Interviewer: The starting design is a 79-residue minibinder against LktC, the leukotoxin-activating lysine-acyltransferase of Mannheimia haemolytica serotype A1.

Target: MNQSYFNLLGNITWLWMNSSLHKEWSCELLARNVIPAIENEQYMLLIDNGIPIAYCSWADLNLETEVKYIKDINSLTPEEWQSGDRRWIIDWVAPFGHSQLLYKKMCQKYPDMIVRSIRFYPKQKELGKIAYFKGGKLDKKTAKKRFDTYQEELATALKNEFNFIKK

Starting binder: MDTFDPQDPESGRRINLFVQIQILIELLETLAPDSPDAREAVRRLREARRELLAGGSIDAAEEVLRAALRVLQDVIDSR

Predicted complex (target, then binder):
């Protein structure tokens, strides 16, 4: 690891410290959620005048790993973040009001992506709900068809999981 | 801590259940929107979600989830 790596970690940690959701999370959760993102280059960090303002990370899962993640959101190994093409946002940290900018930048960088995200923030009543969004050049009908395909495949995989709710 | 902590075992079970309940609602609504059994499973899942948000029993919510998984299995097998 080099100084650039520790600078990235420091920037992301500072954003976590300013986040009402993340600031009380353990160093172990920081390591689990951030280190794979940095090492795999599966993150976006926005900096304005030398100050970090927003960060997100994602994992690209195969179907088997997606089932694992849904059963336990803390279950992914670093290698599993690159197991396939079913993208999930792992972390989204925009404590100073730059969530829309981060969203815009992600949609521009990945114009053909589809992405799912588990909501933990901003409201307790949204806990565990799934957000769906798409890249800037992908039309709504195509995105819906791809999401529906992912959902059909997931349903088939889940019917064989008798201990689906196991921790 | 009164906030969500995914490393706390009890909180971890709750958040995983919220995710699983939500996924199953969406799967049933996508695959079998007109099935009376699927609609009933979705209603029960939404109730279990509301009870979990209010601090209700994890075990009770898991029972509702297991029942809904059996409905999902029937939906998939009929396709």
């Amino acid at each position: 690891m080099n100084q650039s790596y520790f600078n990235l970690l420091g920037n992301i940690t500072w954003l976590w410290m300013n986040s009402s959701l993340h600031k009380e999370w353990s160093c172990e959760l920081l390591a689990r959620n951030v280190i794979p993102a940095i090492e795999n280059e599966q993150y976006m960090l926005l900096i304005d005048n030398g100050i970090p303002i927003a960060y997100c990370s994602w994992a690209d899962l195969n179907l088997e790993t997606e089932v694992k993640y849904i059963k336990d959101i803390n279950s992914l190994t670093p290698e599993e973040w690159q197991s396939g093409d079913r993208r999930w946002i792992i972390d989204w940290v925009a404590p100073f009001g730059h969530s829309q900018l981060l969203y815009k930048k992600m949609c521009q960088k990945y114009p053909d992506m589809i992405v799912r995200s588990i909501r933990f923030y901003p409201k307790q009543k949204e806990l565990g709900k799934i957000a769906y969004f798409k890249g800037g050049k992908l039309d709504k009908k195509t995105a819906k068809k791809r999401f529906d395909t992912y959902q059909e495949e997931l349903a088939t995989a889940l019917k064989n999981e008798f201990n689906f709710i196991k921790k | 801590m009164d906030t969500f902590d995914p490393q706390d075992p009890e909180s971890g079970r709750r958040i995983n259940l919220f995710v699983q309940i939500q996924i199953l609602i969406e799967l049933l609504e996508t695959l079998a929107p007109d099935s009376p059994d699927a609609r009933e499973a979705v209603r029960r899942l939404r109730e279990a979600r509301r009870e979990l948000l209010a601090g209700g029993s994890i075990d009770a919510a898991e029972e509702v989830l297991r029942a809904a998984l059996r409905v999902l299995q029937d939906v998939i097998d009929s396709r």

How does it sit?

Designer: Every structure and outcome here comes from computation rather than measurement. The binder's first helix lays Ile15, Val19, Ile23 and Leu27 along a largely hydrophobic surface that includes target Ile70, Ile118, Leu127 and Leu154. Its third helix meets target Lys159, Phe164 and Ile165, while its opening loop rests on target Trp25.

Interviewer: Binder Gln20 hydrogen-bonds to the backbone of target Ile70 and Lys71, and binder Leu69 touches target Phe164. Do Q20R and L69Y tend to improve or spoil binding?

Designer: They are predicted to do neither, so the start remains the incumbent, our best so far. Both new side chains hydrogen-bond to the target's backbone, but packing lost elsewhere may offset that.

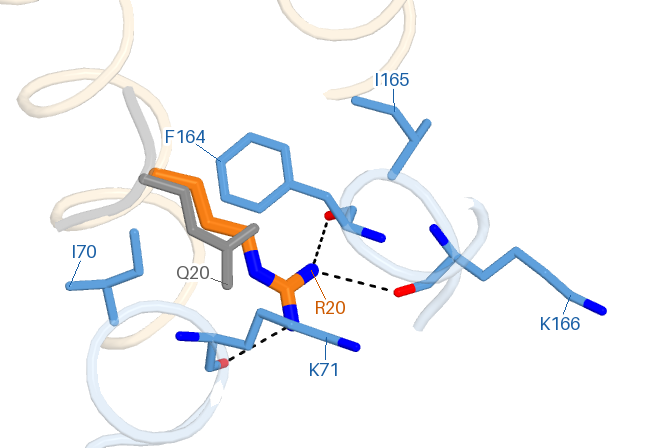
Q20R, with the old side chain gray, the new one orange, and target residues including Lys71, Phe164 and Lys166 blue. Throughout, dashed lines are the polar contacts of just the one model drawn; the text counts only contacts that most of the models share.

Interviewer: Q20K revisits that glutamine, alongside T30L, where the first-helix threonine grazes target Asp148. Would this variant lose grip?

Designer: No, its predicted grip tightens, and it becomes the incumbent. Lys20 bridges the backbones of target Lys71 and Phe164, while Leu30 lies against target Asp148 and Gln151. Lysine suits backbone carbonyls and leucine offers more packing surface, so either could contribute.

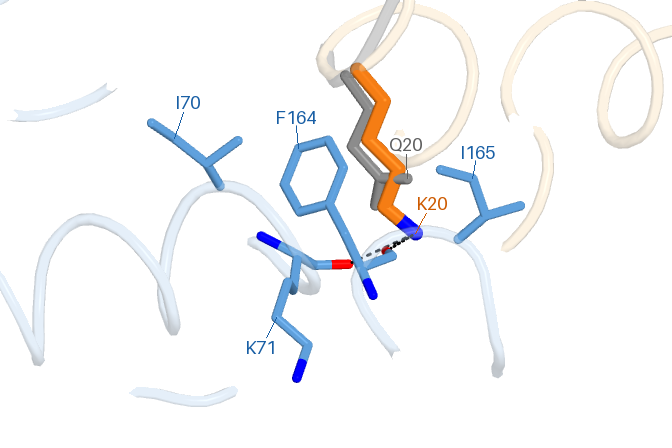
Q20K beside target Ile70, Lys71, Phe164 and Ile165.

Interviewer: In the binder, loop residue Gln7 now lacks a consistent partner, and Val19 touches target Ile70 and Ile118. Gain, loss or no change from Q7L with V19I?

Designer: No predicted change, and the incumbent stays. Leu7 only brushes target Glu28, and Ile19 trades target Ile70 for Phe120, apparently an even exchange.

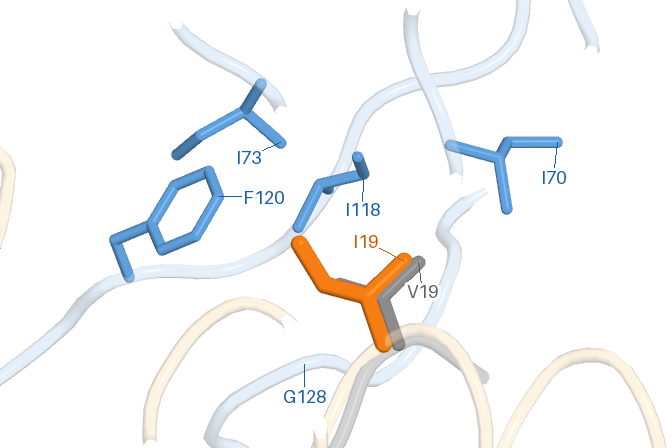
V19I among target Ile70, Ile118 and Phe120.

Interviewer: Binder Gly12, in the first helix, makes no lasting contact; Leu65, in the third, touches target Ile165. Do G12R and L65A improve or spoil binding?

Designer: They improve predicted binding, and both carry forward. Arg12 forms a salt bridge with target Asp72, despite the target's positive Arg32 nearby, and Ala65 still reaches target Ile165. The charge pair is a plausible cause, though the substitutions aren't separated.

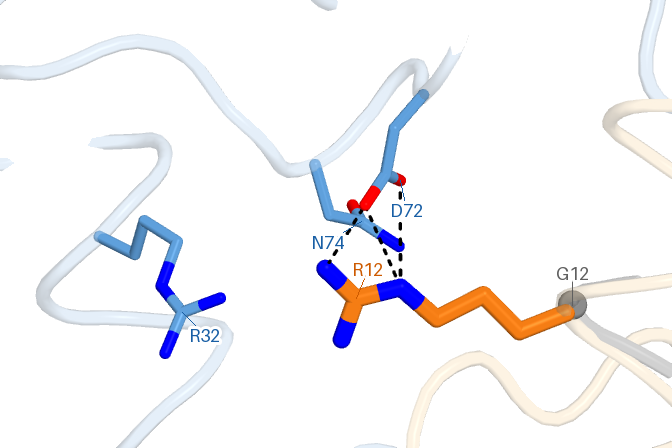
G12R with target Arg32, Asp72 and Asn74.

Interviewer: On the third helix, Leu69 meets target Phe164, and Ile76 meets target Ala155, Thr156 and Lys159. Would L69W with I76V loosen the grip?

Designer: No, the modelled grip stays about the same, and neither is kept. Trp69 spreads across target Glu161, Asn163, Phe164 and Ile165, while Val76 loses target Thr156. The effects may cancel.

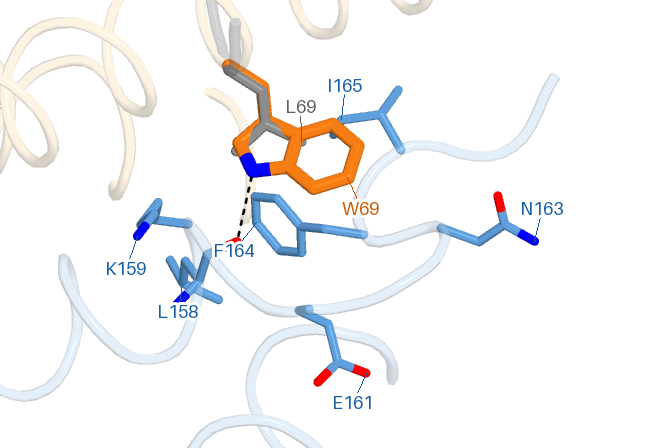
L69W near target Leu158, Glu161, Phe164 and Ile165.

Interviewer: Binder Arg12 pairs with target Asp72, and binder Lys20 links target Lys71 and Phe164. Gain, loss or no change from R12S with K20D?

Designer: A large predicted loss. Ser12 and Asp20 hardly reach the target, and the salt bridge and backbone links vanish. A short, negative aspartate probably suits those carbonyls poorly, though either substitution could be costly.

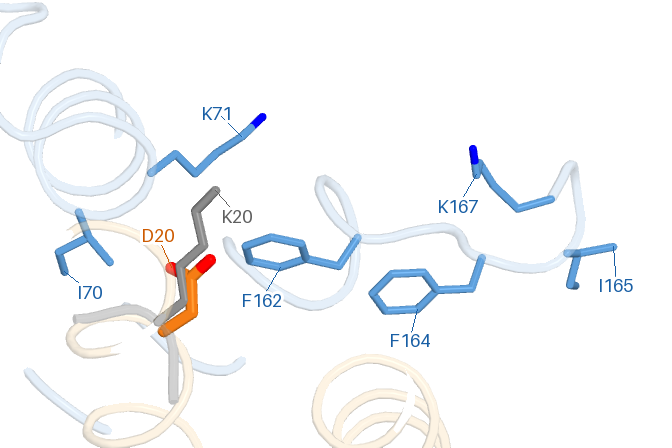
K20D beside target Ile70, Lys71, Phe162 and Phe164.

Interviewer: R12N replaces that salt-bridging arginine, and Q22L a first-helix glutamine resting on target Lys129. Do they improve or spoil binding?

Designer: Seemingly neither, in the predictions, so the incumbent stands. Asn12 hydrogen-bonds to target Asn74, and Leu22 covers target Gly128, Lys129 and Ile130. The salt bridge looks dispensable, at least with these replacements.

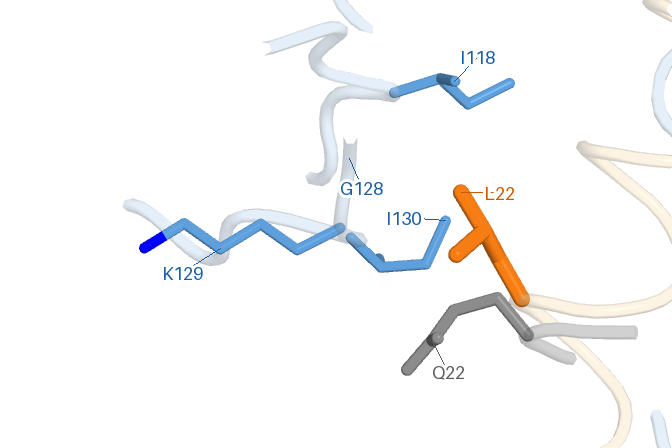
Q22L alongside target Gly128, Lys129 and Ile130.

Interviewer: First-helix Glu26 hydrogen-bonds to target Tyr132 and Gln151, and binder Ala65 touches target Ile165. Would E26I with A65Y lose grip?

Designer: Yes, its predicted grip loosens sharply. The binder can't be placed reliably, so there are no new contacts to interpret. Isoleucine cannot make glutamate's hydrogen bonds, and tyrosine might crowd its site, but both explanations are conjecture.

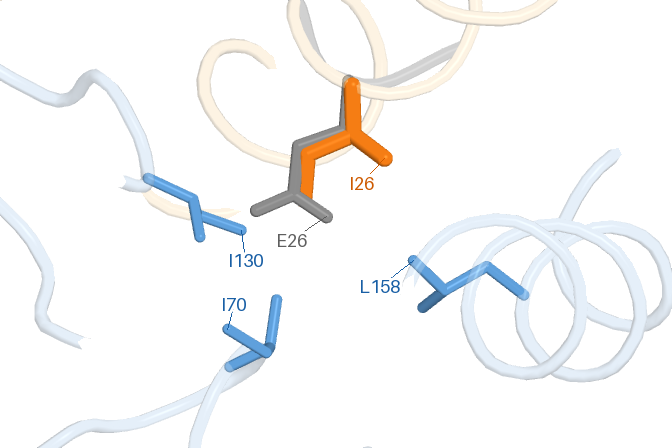
E26I, with the old binder overlaid on the new pose, and target Ile70, Ile130 and Leu158.

Interviewer: Binder Ile15 touches target Ile73, Phe120 and Leu127, the last shared with second-helix Leu53. Gain, loss or no change from I15V with L53D?

Designer: No computed change, and neither is retained. Val15 keeps target Phe120 and Leu127, while Asp53 meets target Gln124. Valine probably preserves enough hydrophobic contact.

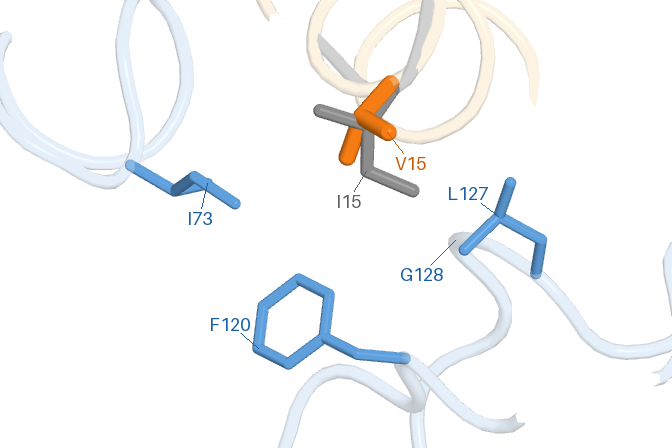
I15V among target Ile73, Phe120 and Leu127.

Interviewer: On the first helix, Phe18 rests on target Leu127, and Val19 on target Ile70 and Ile118. Do F18I and V19M tend to improve or spoil binding?

Designer: They tend to spoil it, as modelled. Ile18 keeps its partner and Met19 adds target Ile73, but binder Arg12 loses its salt bridge. The longer methionine may shift how the helix sits.

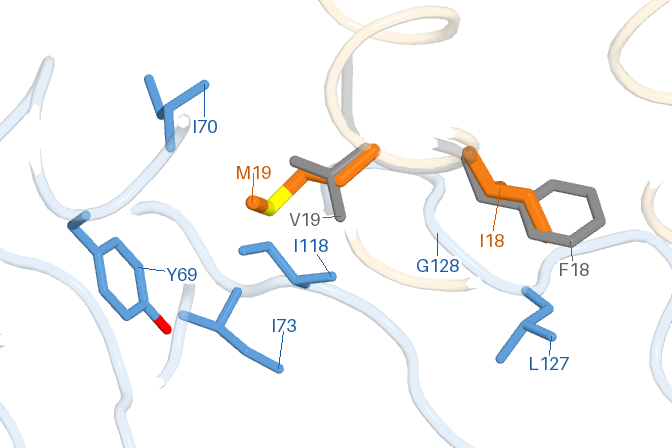
V19M and F18I with target Ile70, Ile73, Ile118 and Leu127.

Interviewer: The binder's loop residue Pro6 lies against target Trp25 and Leu29, and its Ala65 against target Ile165. Would P6D with A65I lose grip?

Designer: No, the expected grip is about the same, leaving the incumbent in place. Asp6 gives up target Trp25 but hydrogen-bonds to target Ser26, and Ile65 adds target Phe164. These may compensate for lost loop packing.

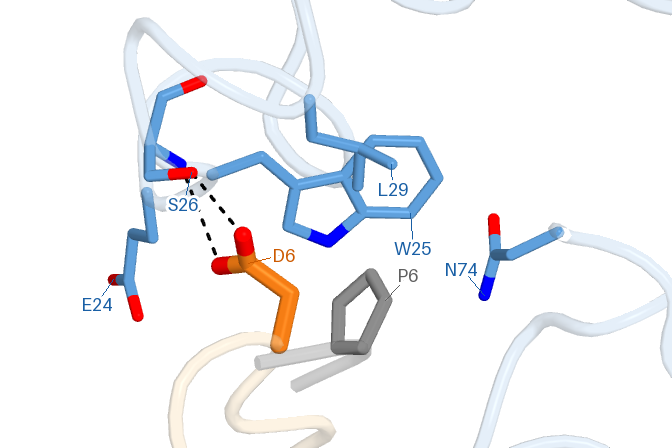
P6D beside target Trp25, Ser26 and Leu29.

Interviewer: Binder Met1 has no regular partner, while Leu27 nestles against target Gln151, Leu154 and Ala155. Gain, loss or no change from M1Q with L27Y?

Designer: A large predicted loss, with no trustworthy arrangement of the complex. Tyrosine may be too bulky against that target helix, though this round doesn't isolate it.

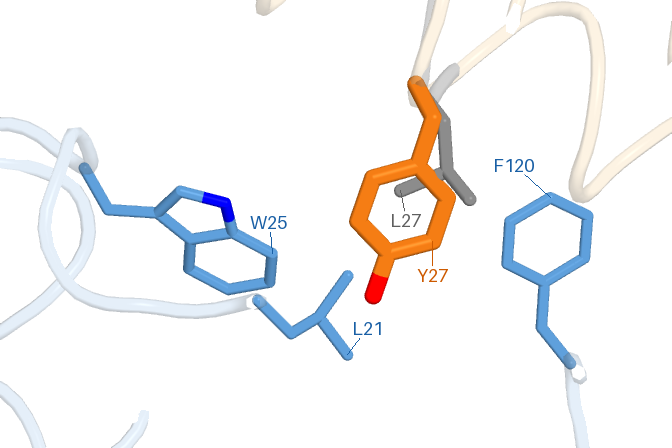
L27Y, with the old binder overlaid on the new pose, and target Leu21, Trp25 and Phe120.

Interviewer: V19M again replaces the valine against target Ile70 and Ile118, now with Q73L, whose third-helix glutamine bonds to the backbone of target Leu158 and Lys159. Does that improve or spoil binding?

Designer: It spoils predicted binding. Met19 extends to target Tyr69, Trp88 and Ile130, while Leu73 loses the hydrogen bonds. Both methionine variants fare worse, suggesting a poor fit despite wider contact, although each carries another substitution.

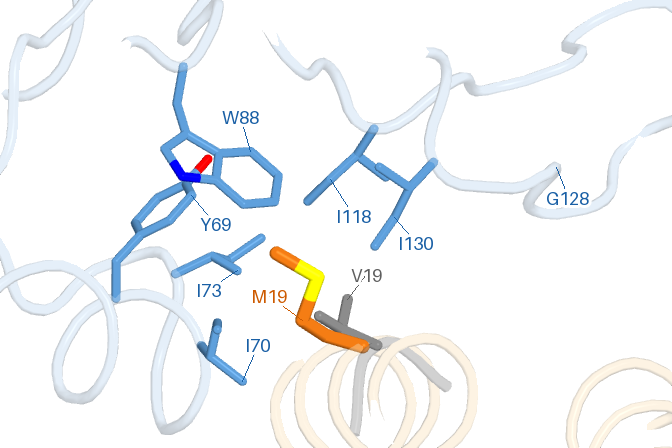
V19M among target Tyr69, Ile70, Trp88, Ile118 and Ile130.

Interviewer: Q73T shortens that same backbone-bonding residue, and M1D changes the binder's free tip. Would this variant lose grip?

Designer: No, its computed grip holds about level, and the incumbent stays. Asp1 remains unengaged, and Thr73 touches target Lys159 without the hydrogen bonds. They seem optional, which strengthens the suspicion about Met19.

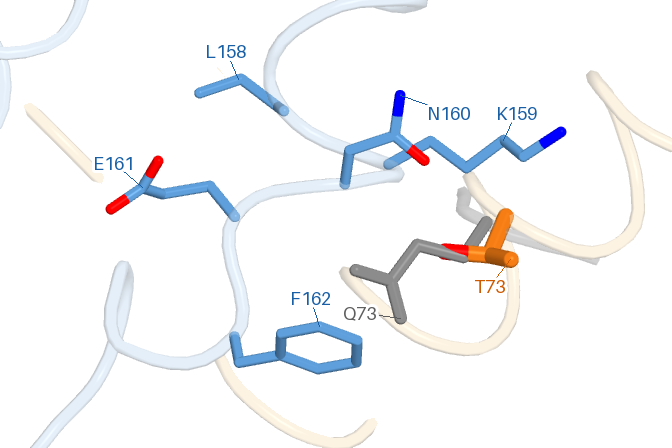
Q73T near target Leu158, Lys159 and Asn160.

Interviewer: Binder Pro6 touches target Trp25 and Leu29, and binder Gln7 now hydrogen-bonds to target Ser26 and Glu28. Gain, loss or no change from P6M with Q7N?

Designer: No change is predicted, and neither is adopted. Met6 adds target Phe120 and Asn7 bonds to the backbone of target Glu24 and Ser26, while binder Phe4 loses packing. The loop appears to exchange one set of contacts for another.

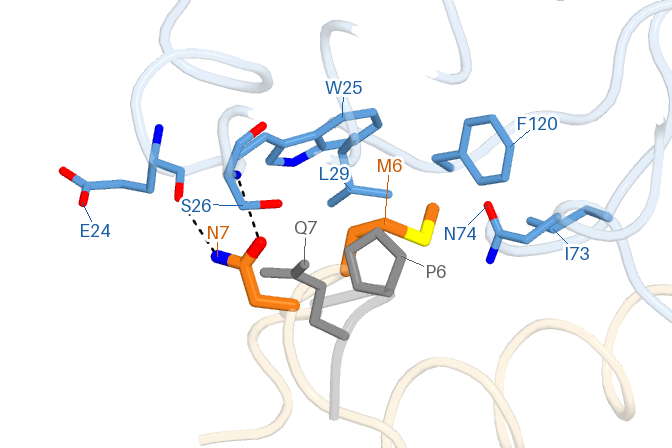
P6M and Q7N with target Glu24, Trp25, Ser26, Leu29 and Phe120.

Interviewer: Binder Lys20 bridges target Lys71 and Phe164, and binder Leu27 meets target Gln151, Leu154 and Ala155. Do K20Y and L27H improve or spoil binding?

Designer: They are predicted to spoil it badly. Tyr20 abandons the bridge for target Leu158 and Phe162, whereas His27 keeps its neighbours and hydrogen-bonds to target Gln151. The lost bridge is a likely cause, but burying a polar histidine could also hurt.

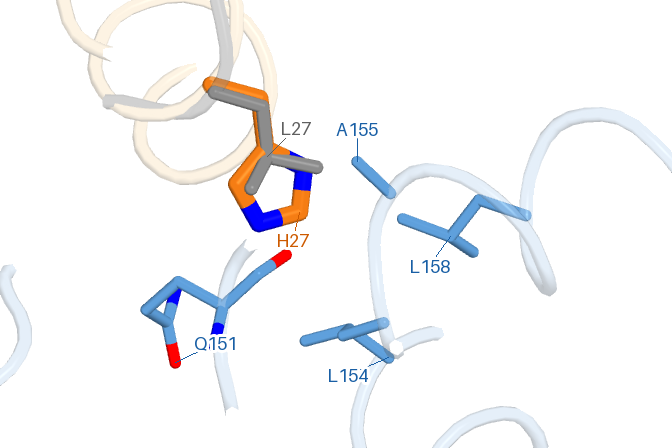
L27H against target Gln151, Leu154 and Ala155.

Interviewer: In the binder's loop, Phe4 touches target Trp25, Ile73 and Phe120; binder Phe18 touches target Leu127. Would F4Y with F18L lose grip?

Designer: No, its predicted grip tightens slightly, making it the incumbent. Tyr4 keeps the ring's packing and adds a hydrogen bond to target Asn74, while Leu18 still meets target Leu127. The hydroxyl may help, but its share is uncertain.

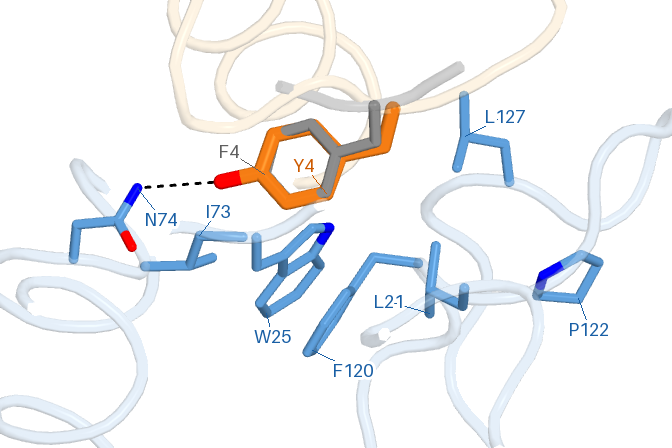
F4Y among target Trp25, Ile73, Asn74 and Phe120.

Interviewer: Which design is best overall?

Designer: That one, carrying F4Y, G12R, F18L, Q20K, T30L and L65A. It ranks far above the start, with a confidently predicted interface.

Final binder: MDTYDPQDPESRRRINLLVKIQILIELLELLAPDSPDAREAVRRLREARRELLAGGSIDAAEEVARAALRVLQDVIDSR

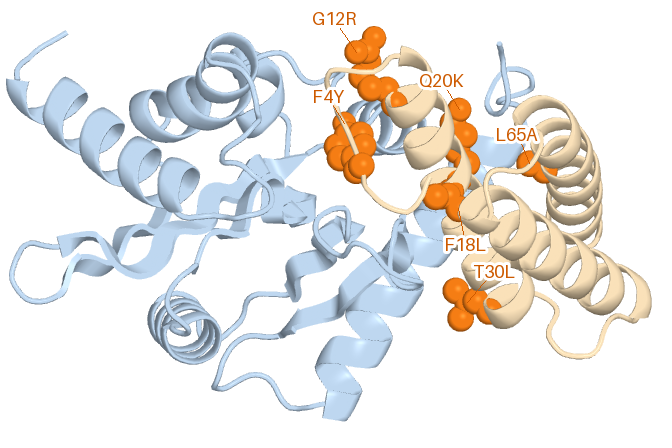
The final complex, with the target pale blue, the binder pale orange, and side chains that differ from the start as orange spheres.

Interviewer: What does this target want from a binder?

Designer: The predictions favor aliphatic side chains at binder positions 15, 19, 23 and 27, following the target surface from Phe120 past Ile70 to Leu154. Beside them, they favor a long hydrogen-bond donor such as lysine at 20, glutamate at 26 facing target Tyr132, and possibly leucine at 30.

The best design also sets an aromatic ring at 4 against target Trp25, a hydrophobic residue at 69 against target Phe164, and aspartate at 77 opposite target Lys159. Alanine suffices at 65, and binder positions 6, 7 and 73 allow some variety. Arginine at 12 may help, although it is not among the final design's steady contacts.

The predictions discourage methionine at 19, aspartate or tyrosine at 20, rings at 27, and isoleucine at 26 combined with tyrosine at 65. Each warning rests on paired substitutions, so the blame on any one residue remains an inference.